# Designing an antibody Fv against a WXG100 protein

The target is the WXG100 family type VII secretion target from Butyrivibrio crossotus.

Target sequence: MNTTKDISNTVKDLTKTENSITELKRKIKDYQSNINSLWVSNEMKYLNEELDSICRELTDVGMKIADIGDDVLKVVSISK

Starting Fv, with each chain numbered sequentially: VH: QVQLQQSGPELEKPGASVKISCKASGYVFTRNDINWVKQSHGKSLEWIGLINPDNGDTSYNQKFRGKATLTVDKSSSTAYMDLLSLTSEDSAVYFCARLLPFVGLLDYWGSGTPVTVSS VL: DIELTQSPAIMSASPGEKVTMTCSASSSVDPLHWYQQKSGTSPKRWIYDASRLASGVPGRFSGSGSGNSYSLTISSVEAEDDATYYCQQFSNGRVTFGSGTKVEIK

Backbone model:
Amino acid sequence: MNTTKDISNTVKDLTKTENSITELKRKIKDYQSNINSLWVSNEMKYLNEELDSICRELTDVGMKIADIGDDVLKVVSISK
Amino acid sequence: QVQLQQSGPELEKPGASVKISCKASGYVFTRNDINWVKQSHGKSLEWIGLINPDNGDTSYNQKFRGKATLTVDKSSSTAYMDLLSLTSEDSAVYFCARLLPFVGLLDYWGSGTPVTVSS
Amino acid sequence: DIELTQSPAIMSASPGEKVTMTCSASSSVDPLHWYQQKSGTSPKRWIYDASRLASGVPGRFSGSGSGNSYSLTISSVEAEDDATYYCQQFSNGRVTFGSGTKVEIK
């Protein structure tokens, strides 16, 4: 097993996950814009609040993944 | 740990140019845009621009077009900013900062490079 | 370009007081972030995504808001909170900072 290659693959997977978070947040925001252009109601307000909360939680997950990615690269730098 | 190490203070004459550096360590340099920020003494923060270290793409605040030029050297993990045709209005502290694109947060900042332009 | 206007520009407070500052955007922004900068130092990430405290930020800090109106509150100020606070947005590859709110602790 090549430890350097395994670490590189892990960094690539973390980057893909961060990109997926960005894309999912974009899709949620596009969905909000689309439904809000159709009508406004109290039910839509609550739905938008829940979608906003999901986007914030996705941001928190992204922050943790970025921290992990930084830590992995620190280990690789030391190993060389 | 992520670190952005900036070059030291600069003292220049009007009309000169200066090139300041921001050396990144503790992360993969090409994954995150590097932003540059100006702060004149006692004033607020002004965004100058950013550069994508992977492909060299830049985005500039219109105010700084023709004044600042952003470049990178991937082999040394270093971002650079050239300030051209210096005037006293360019006297400031210049920061570099790393951008997290999924949230648009400047999560790590350099310590700043003071530039003084004296007549 | 989006403009971020912070209010007040300067405020004084005594230890234990509640402090609130605002960041108003010329058009809707999401997300919005806050930085703390002490004299002679670099800005530090402080509150991100409107309401999330960065690591190491005391619990007396909170953030709220959406759209074009955001606020930062310190429930009971302490001497170490003497600093300038900046809001920031990122959209279309461009960053904008607010004008800053300087908090002076007496």

All structures and binding changes here are computational predictions, and none has been confirmed by measurement.

## Variant 1

Q: Is the VH Gly26Leu, VH Leu100Ala variant predicted to bind more strongly than the starting Fv, our first parent sequence?

A: No, far more weakly, and it cannot be placed reliably on the target. In the parent, Gly26 of CDR-H1 grazes target Asp70 and Leu73, while Leu100 of CDR-H3 rests against target Met63. Added bulk at the first site or lost hydrophobic contact at the second could be responsible.

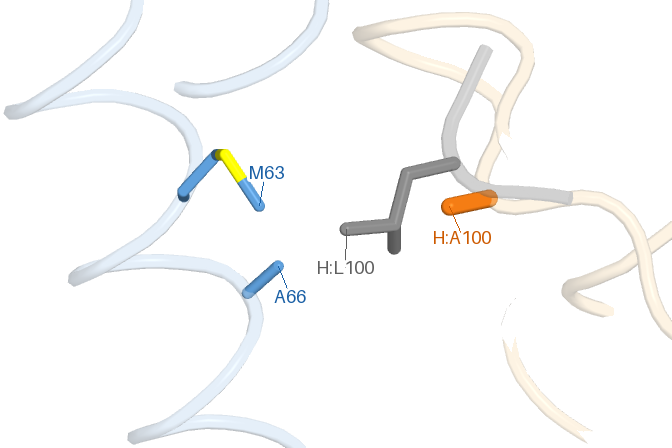
VH Leu100Ala is shown near target Met63 and Ala66, with the old side chain gray, the new one orange and target residues blue. Only one of the repeated predictions is pictured each time, with dashes for its possible hydrogen bonds; a bond that most other predictions lack is treated as absent in the text.

## Variant 2

Q: Is the VL Arg52Trp variant a predicted improvement over the parent sequence?

A: Yes, an improvement, and it becomes the parent. This CDR-L2 arginine forms a salt bridge with target Asp60. Tryptophan gives that up, but lies across target Arg56, Thr59 and Asp60 and hydrogen-bonds to the Arg56 backbone. A broad ring probably suits this helix surface better than a positive charge beside Arg56. VH Phe102 also gains contact with target Ile21 and Thr22.

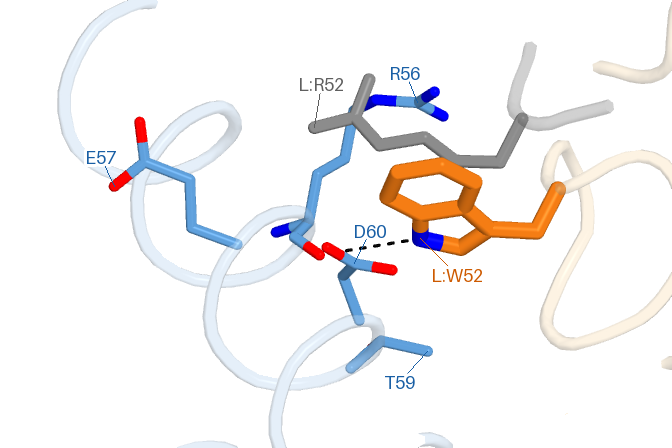
VL Arg52Trp is shown with target Arg56, Glu57, Thr59 and Asp60.

## Variant 3

Q: Does predicted binding get worse or better with VH Arg31Tyr and VL Trp52Arg?

A: Much worse, with no dependable model of the complex. In the parent, Arg31 of CDR-H1 touches target Val11 and Gly69 and pairs with Glu18, a salt bridge that tyrosine cannot make. The VL substitution surrenders the tryptophan contacts, but only restores the starting residue, so Tyr31 probably accounts for the lost binding arrangement.

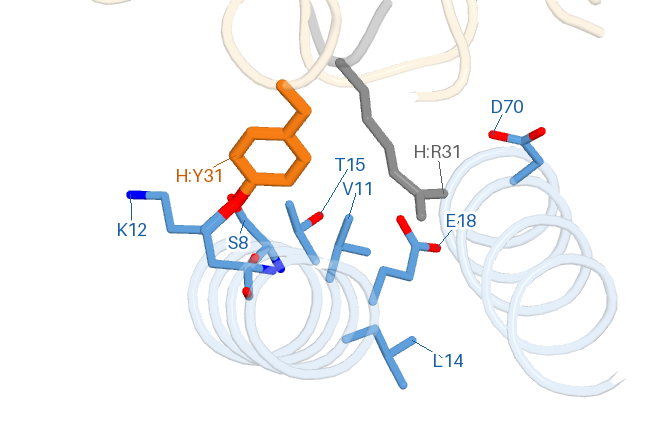
VH Arg31Tyr is shown with target residues including Val11, Thr15 and Glu18.

## Variant 4

Q: Is the VH Arg31Lys, VL Asp49Val variant expected to be a stronger binder than the parent sequence?

A: No, far weaker, and its placement is uncertain. Lysine keeps the charge facing target Glu18. Valine, however, can replace neither the salt bridge from Asp49 of CDR-L2 to target Lys25 nor its hydrogen bond to target Thr59. That makes valine the likelier culprit, though this pair cannot prove it.

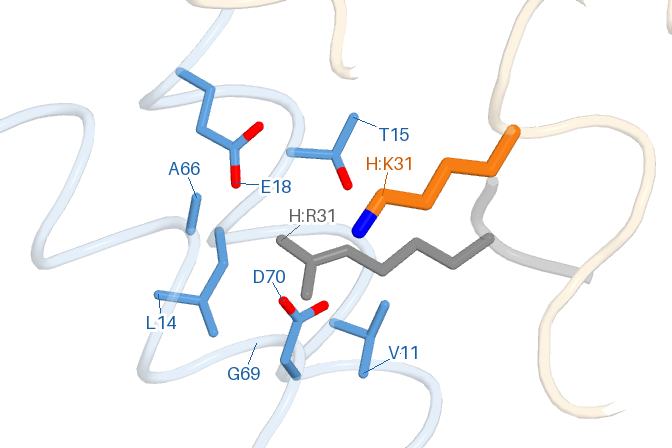
VH Arg31Lys is shown with target residues including Val11, Glu18 and Gly69.

## Variant 5

Q: Is the VH Leu100Asp, VH Phe102Gln variant a predicted improvement for binding the target?

A: No, it's a large step backward, and no credible complex emerges. In the parent, Leu100 covers target Met63 and Ala66, and Phe102 reaches target Glu18, Ile21, Thr59, Gly62 and Met63. Both CDR-H3 side chains become polar, which probably makes them costly to bury against this largely hydrophobic patch.

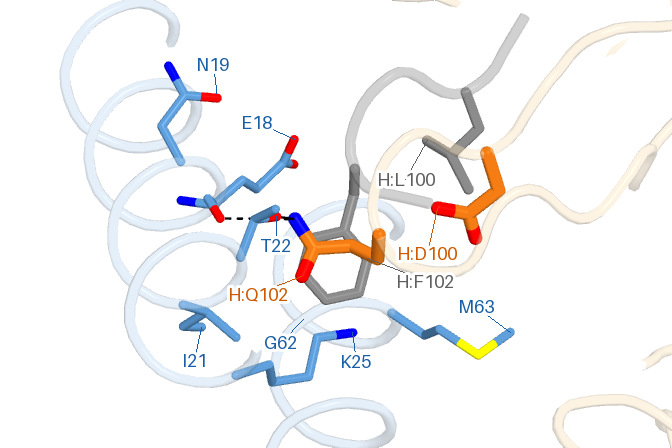
VH Leu100Asp and Phe102Gln are shown with target residues including Ile21, Gly62 and Met63.

## Variant 6

Q: Does modelled binding get worse or better with VH Leu100Ala alone?

A: Much worse, most likely, and the Fv again has no trustworthy position. Alanine is nonpolar, but presumably too short to cover target Met63 and Ala66 as leucine does. This substitution is damaging without Gly26Leu, so the effect of that earlier partner remains unknown.

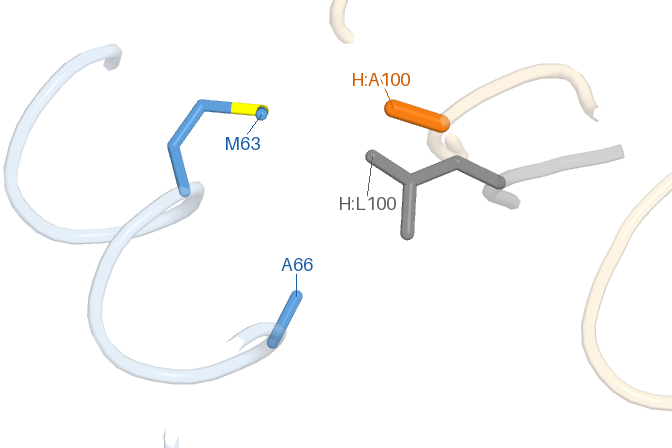
VH Leu100Ala is shown beside target Met63 and Ala66.

## Variant 7

Q: Is the VL Asp49Thr variant predicted to be a stronger binder than the parent sequence?

A: No, weaker. Threonine still touches target Thr59, but loses the hydrogen bond to it and the salt bridge to target Lys25. Nearby, VL Tyr48 loses contact with Thr59 too. Aspartate appears to suit a site bordered by a hydroxyl and a positive charge, which would also fit the valine result.

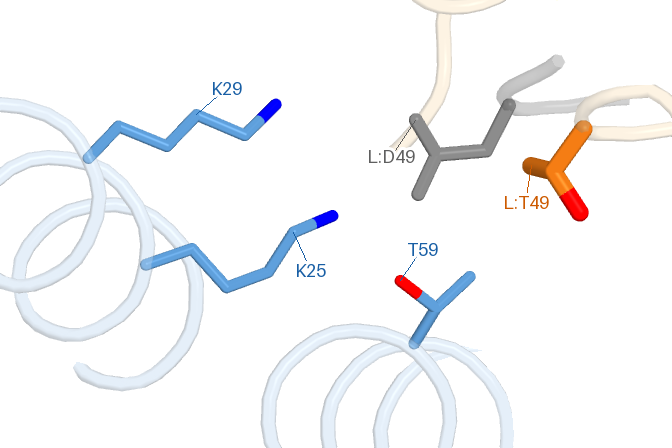
VL Asp49Thr is shown with target Lys25, Lys29 and Thr59.

## Variant 8

Q: Is the VH Arg31Lys, VL Pro31Glu variant a predicted improvement over the parent sequence?

A: Yes, an improvement, and both substitutions carry forward. VH Lys31 keeps the contact with target Val11 and the salt bridge to Glu18. In CDR-L1, where proline made no lasting contact, Glu31 pairs with target Lys25. That new bridge may help, although VL Asp49 and Asp30 lose theirs to target Lys25 and Lys29, and neither substitution is tested alone. Lysine's acceptability here strengthens the case against Asp49Val.

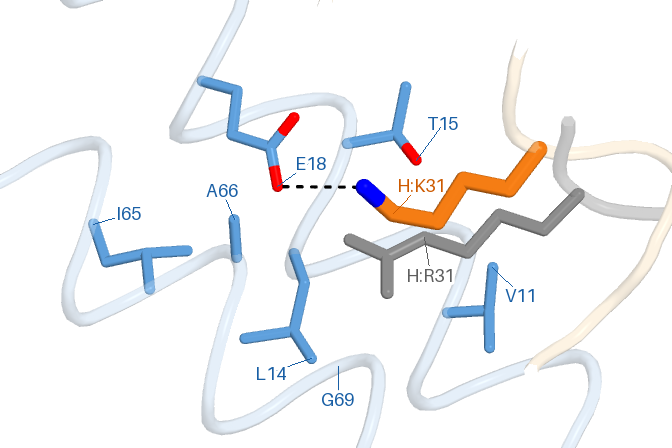
VH Arg31Lys is shown with target residues including Val11, Leu14 and Glu18.

## Variant 9

Q: Can you tell me whether predicted binding gets worse or better with VH Lys31Arg and VL Trp52Arg?

A: Most likely neither, so the parent stays. VH Arg31 retains the bridge to target Glu18 and adds a hydrogen bond to Thr15. VL Arg52 regains the bridge to target Asp60, but loses the backbone hydrogen bond to Arg56 and sits near that residue's like charge. Gains and losses may cancel.

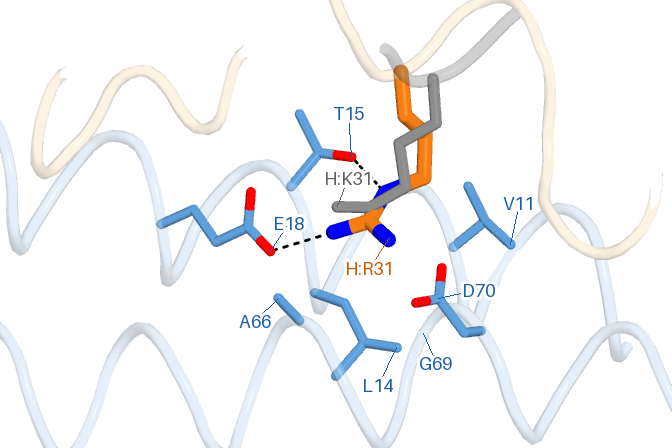
VH Lys31Arg is shown with target residues including Val11, Thr15 and Glu18.

## Variant 10

Q: Is the VH Arg98Asn, VH Phe102Asn variant computed to bind more strongly than the parent sequence?

A: No, more weakly. Shortening and neutralizing Arg98 in CDR-H3 removes its salt bridge to target Asp70. Asn102 hydrogen-bonds to target Asn19 and Thr22, but abandons the ring's contacts with Glu18, Gly62 and Met63. The new bonds apparently cannot repay the combined loss.

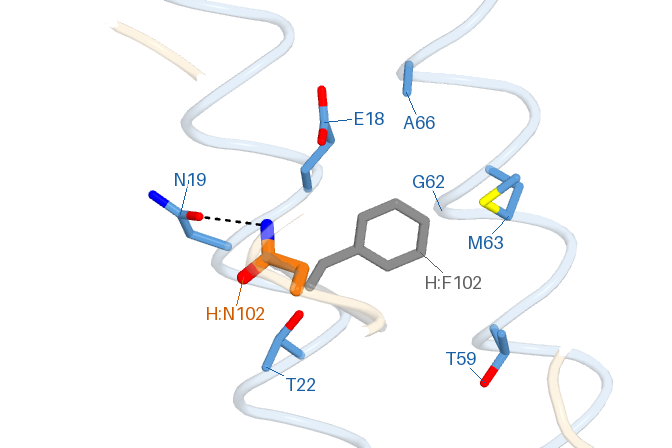
VH Phe102Asn is shown with target residues including Asn19, Thr22, Gly62 and Met63.

## Variant 11

Q: Is the VL Asp49Trp, VL Ser51Trp variant a predicted improvement over the parent sequence?

A: No, it's a major step backward, with no convincing fit to the target. In the parent, Asp49 hydrogen-bonds to target Thr59, and Ser51 only brushes target Arg56. The large rings may overcrowd CDR-L2 beside Trp52, and the aspartate's polar interaction is sacrificed as well.

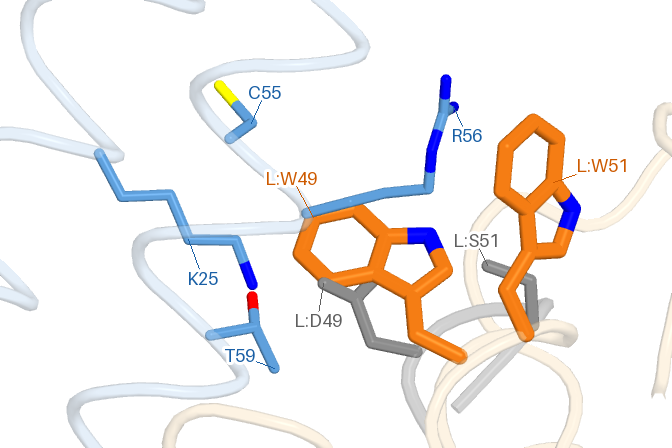
VL Asp49Trp and Ser51Trp are shown with target Lys25, Cys55, Arg56 and Thr59.

## Variant 12

Q: Does predicted binding get worse or better with VL Asp30Met and VL Asn92Asp?

A: Better, most likely, and this becomes the parent. Asp30 of CDR-L1 touches only target Lys29, whereas methionine extends along Lys25, Arg26 and Lys29. These basic residues have long hydrocarbon stems that can accommodate a flexible nonpolar neighbor. Position 92 in CDR-L3 has no steady target contact before or after, so methionine offers the clearer explanation, though its effect is not isolated.

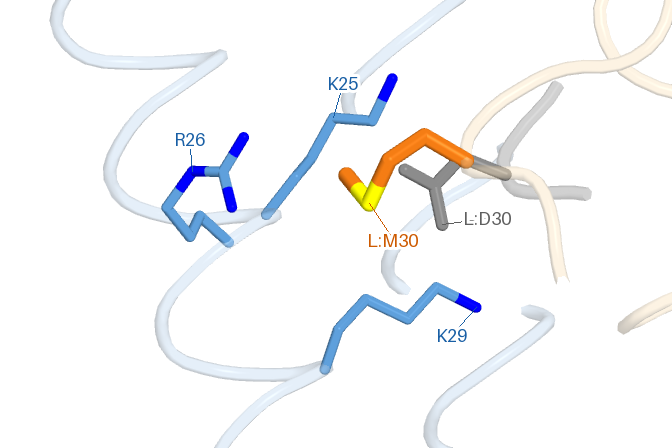
VL Asp30Met is shown with target Lys25, Arg26 and Lys29.

## Variant 13

Q: Is the VH Tyr27Asn, VL Glu31Arg variant expected to be a stronger binder than the parent sequence?

A: No, far weaker, and the complex cannot be modelled with confidence. Tyr27 of CDR-H1 lies against target Asp70, and asparagine offers less surface. VL Glu31 pairs with target Lys25, so arginine would turn attraction into repulsion. Either change could contribute.

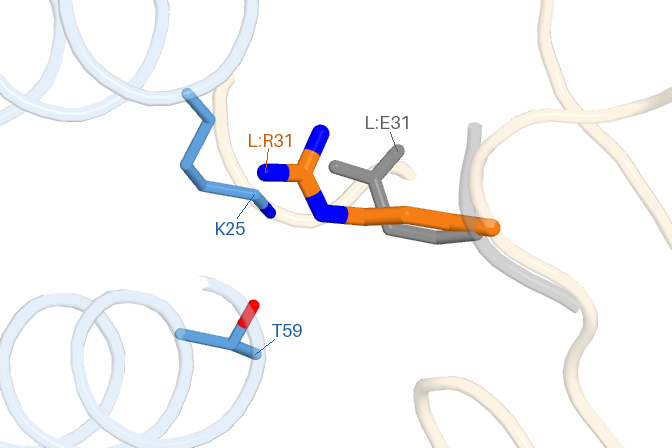
VL Glu31Arg is overlaid on the parent's pose, with target Lys25 and Thr59.

## Variant 14

Q: Is the VH Lys31Arg, VL Trp52Arg variant a predicted improvement now that the parent sequence carries VL Met30 and Asp92?

A: No, it's a step backward. The arginines again bond to target Thr15, Glu18 and Asp60, while the tryptophan's contact with target Glu57 and hydrogen bond to the Arg56 backbone disappear. VH Phe102 also loses its backbone hydrogen bond to target Thr22. The contacts do not clearly explain why this pair was neutral earlier.

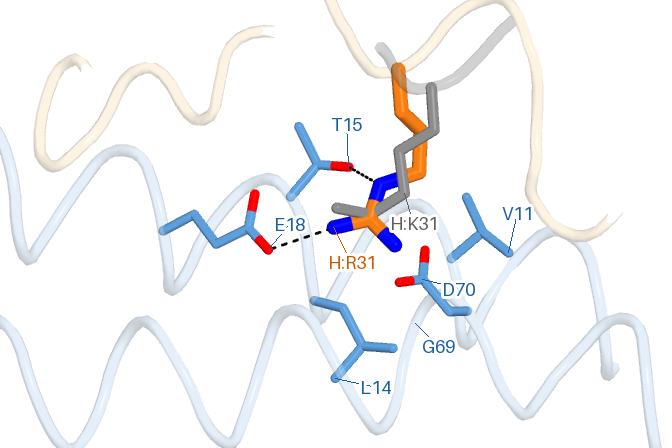
VH Lys31Arg is shown with target residues including Thr15, Glu18 and Asp70.

## Variant 15

Q: Does modelled binding get worse or better with VH Asn52Asp and VH Pro101Lys?

A: Better, most likely, and both substitutions are kept. Neither position 52 in CDR-H2 nor position 101 in CDR-H3 holds a steady target contact before or after, so contacts do not explain the gain. Replacing the proline between Leu100 and Phe102 might let the loop settle differently, but that is speculation.

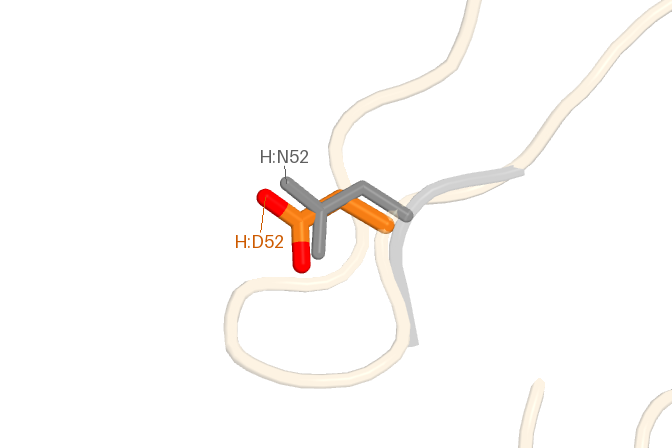
VH Asn52Asp is shown, with no target residue close enough to be drawn.

## Variant 16

Q: Is the VH Val28Met, VH Phe102Leu variant predicted to bind more strongly than the parent sequence?

A: No, far more weakly. Met28 in CDR-H1 keeps contact with target Val11 but loses Leu73. Leu102 retains target Glu18, Gly62 and the backbone hydrogen bond to Thr22, but no longer reaches Met63. VL Asp49 also loses the bridge to target Lys25 that it has regained in the parent. Both replacements are hydrophobic, suggesting that shape matters at one or both sites.

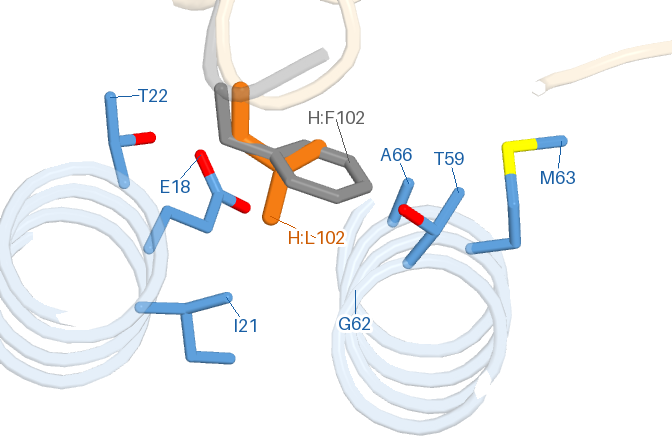
VH Phe102Leu is shown with target residues including Glu18, Thr22, Gly62 and Met63.

## What the predictions favor

The best design is variant 15, which is predicted to bind far better than the starting Fv, with a confidently modelled interface. It carries VH Arg31Lys, Asn52Asp and Pro101Lys, together with VL Asp30Met, Pro31Glu, Arg52Trp and Asn92Asp.

Final sequence: VH: QVQLQQSGPELEKPGASVKISCKASGYVFTKNDINWVKQSHGKSLEWIGLIDPDNGDTSYNQKFRGKATLTVDKSSSTAYMDLLSLTSEDSAVYFCARLLKFVGLLDYWGSGTPVTVSS VL: DIELTQSPAIMSASPGEKVTMTCSASSSVMELHWYQQKSGTSPKRWIYDASWLASGVPGRFSGSGSGNSYSLTISSVEAEDDATYYCQQFSDGRVTFGSGTKVEIK

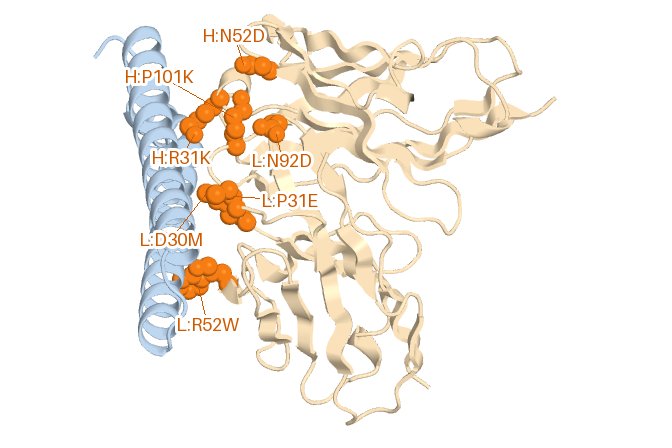
The final complex shows the target in pale blue, the binder in pale orange and the side chains that differ from the start as orange spheres.

The predictions favor a hydrophobic center on target Gly62, Met63 and Ala66, covered by VH Leu100 and Phe102 with support from VH Leu105 and VL Tyr48. Leu100 has the most direct evidence, while Phe102 is only ever changed alongside another residue. Toward the edges, they favor VH Val28 against target Val11 and Leu73, VL Trp52 across target Arg56 and Asp60, and VL Met30 along the stems of target Lys25, Arg26 and Lys29.

Around the center, they favor complementary charges: lysine or arginine at VH 31 for target Glu18, VH Arg98 for target Asp70, and VL Glu31 and Asp49 for target Lys25, with Asp49 also hydrogen-bonding to Thr59.

They argue against shrinking VH Leu100 or replacing VL Asp49 with a neutral residue. On the less direct evidence of paired substitutions, they also discourage polar side chains in the hydrophobic center, tyrosine at VH 31, extra bulk in CDR-L2 and a positive charge facing target Lys25.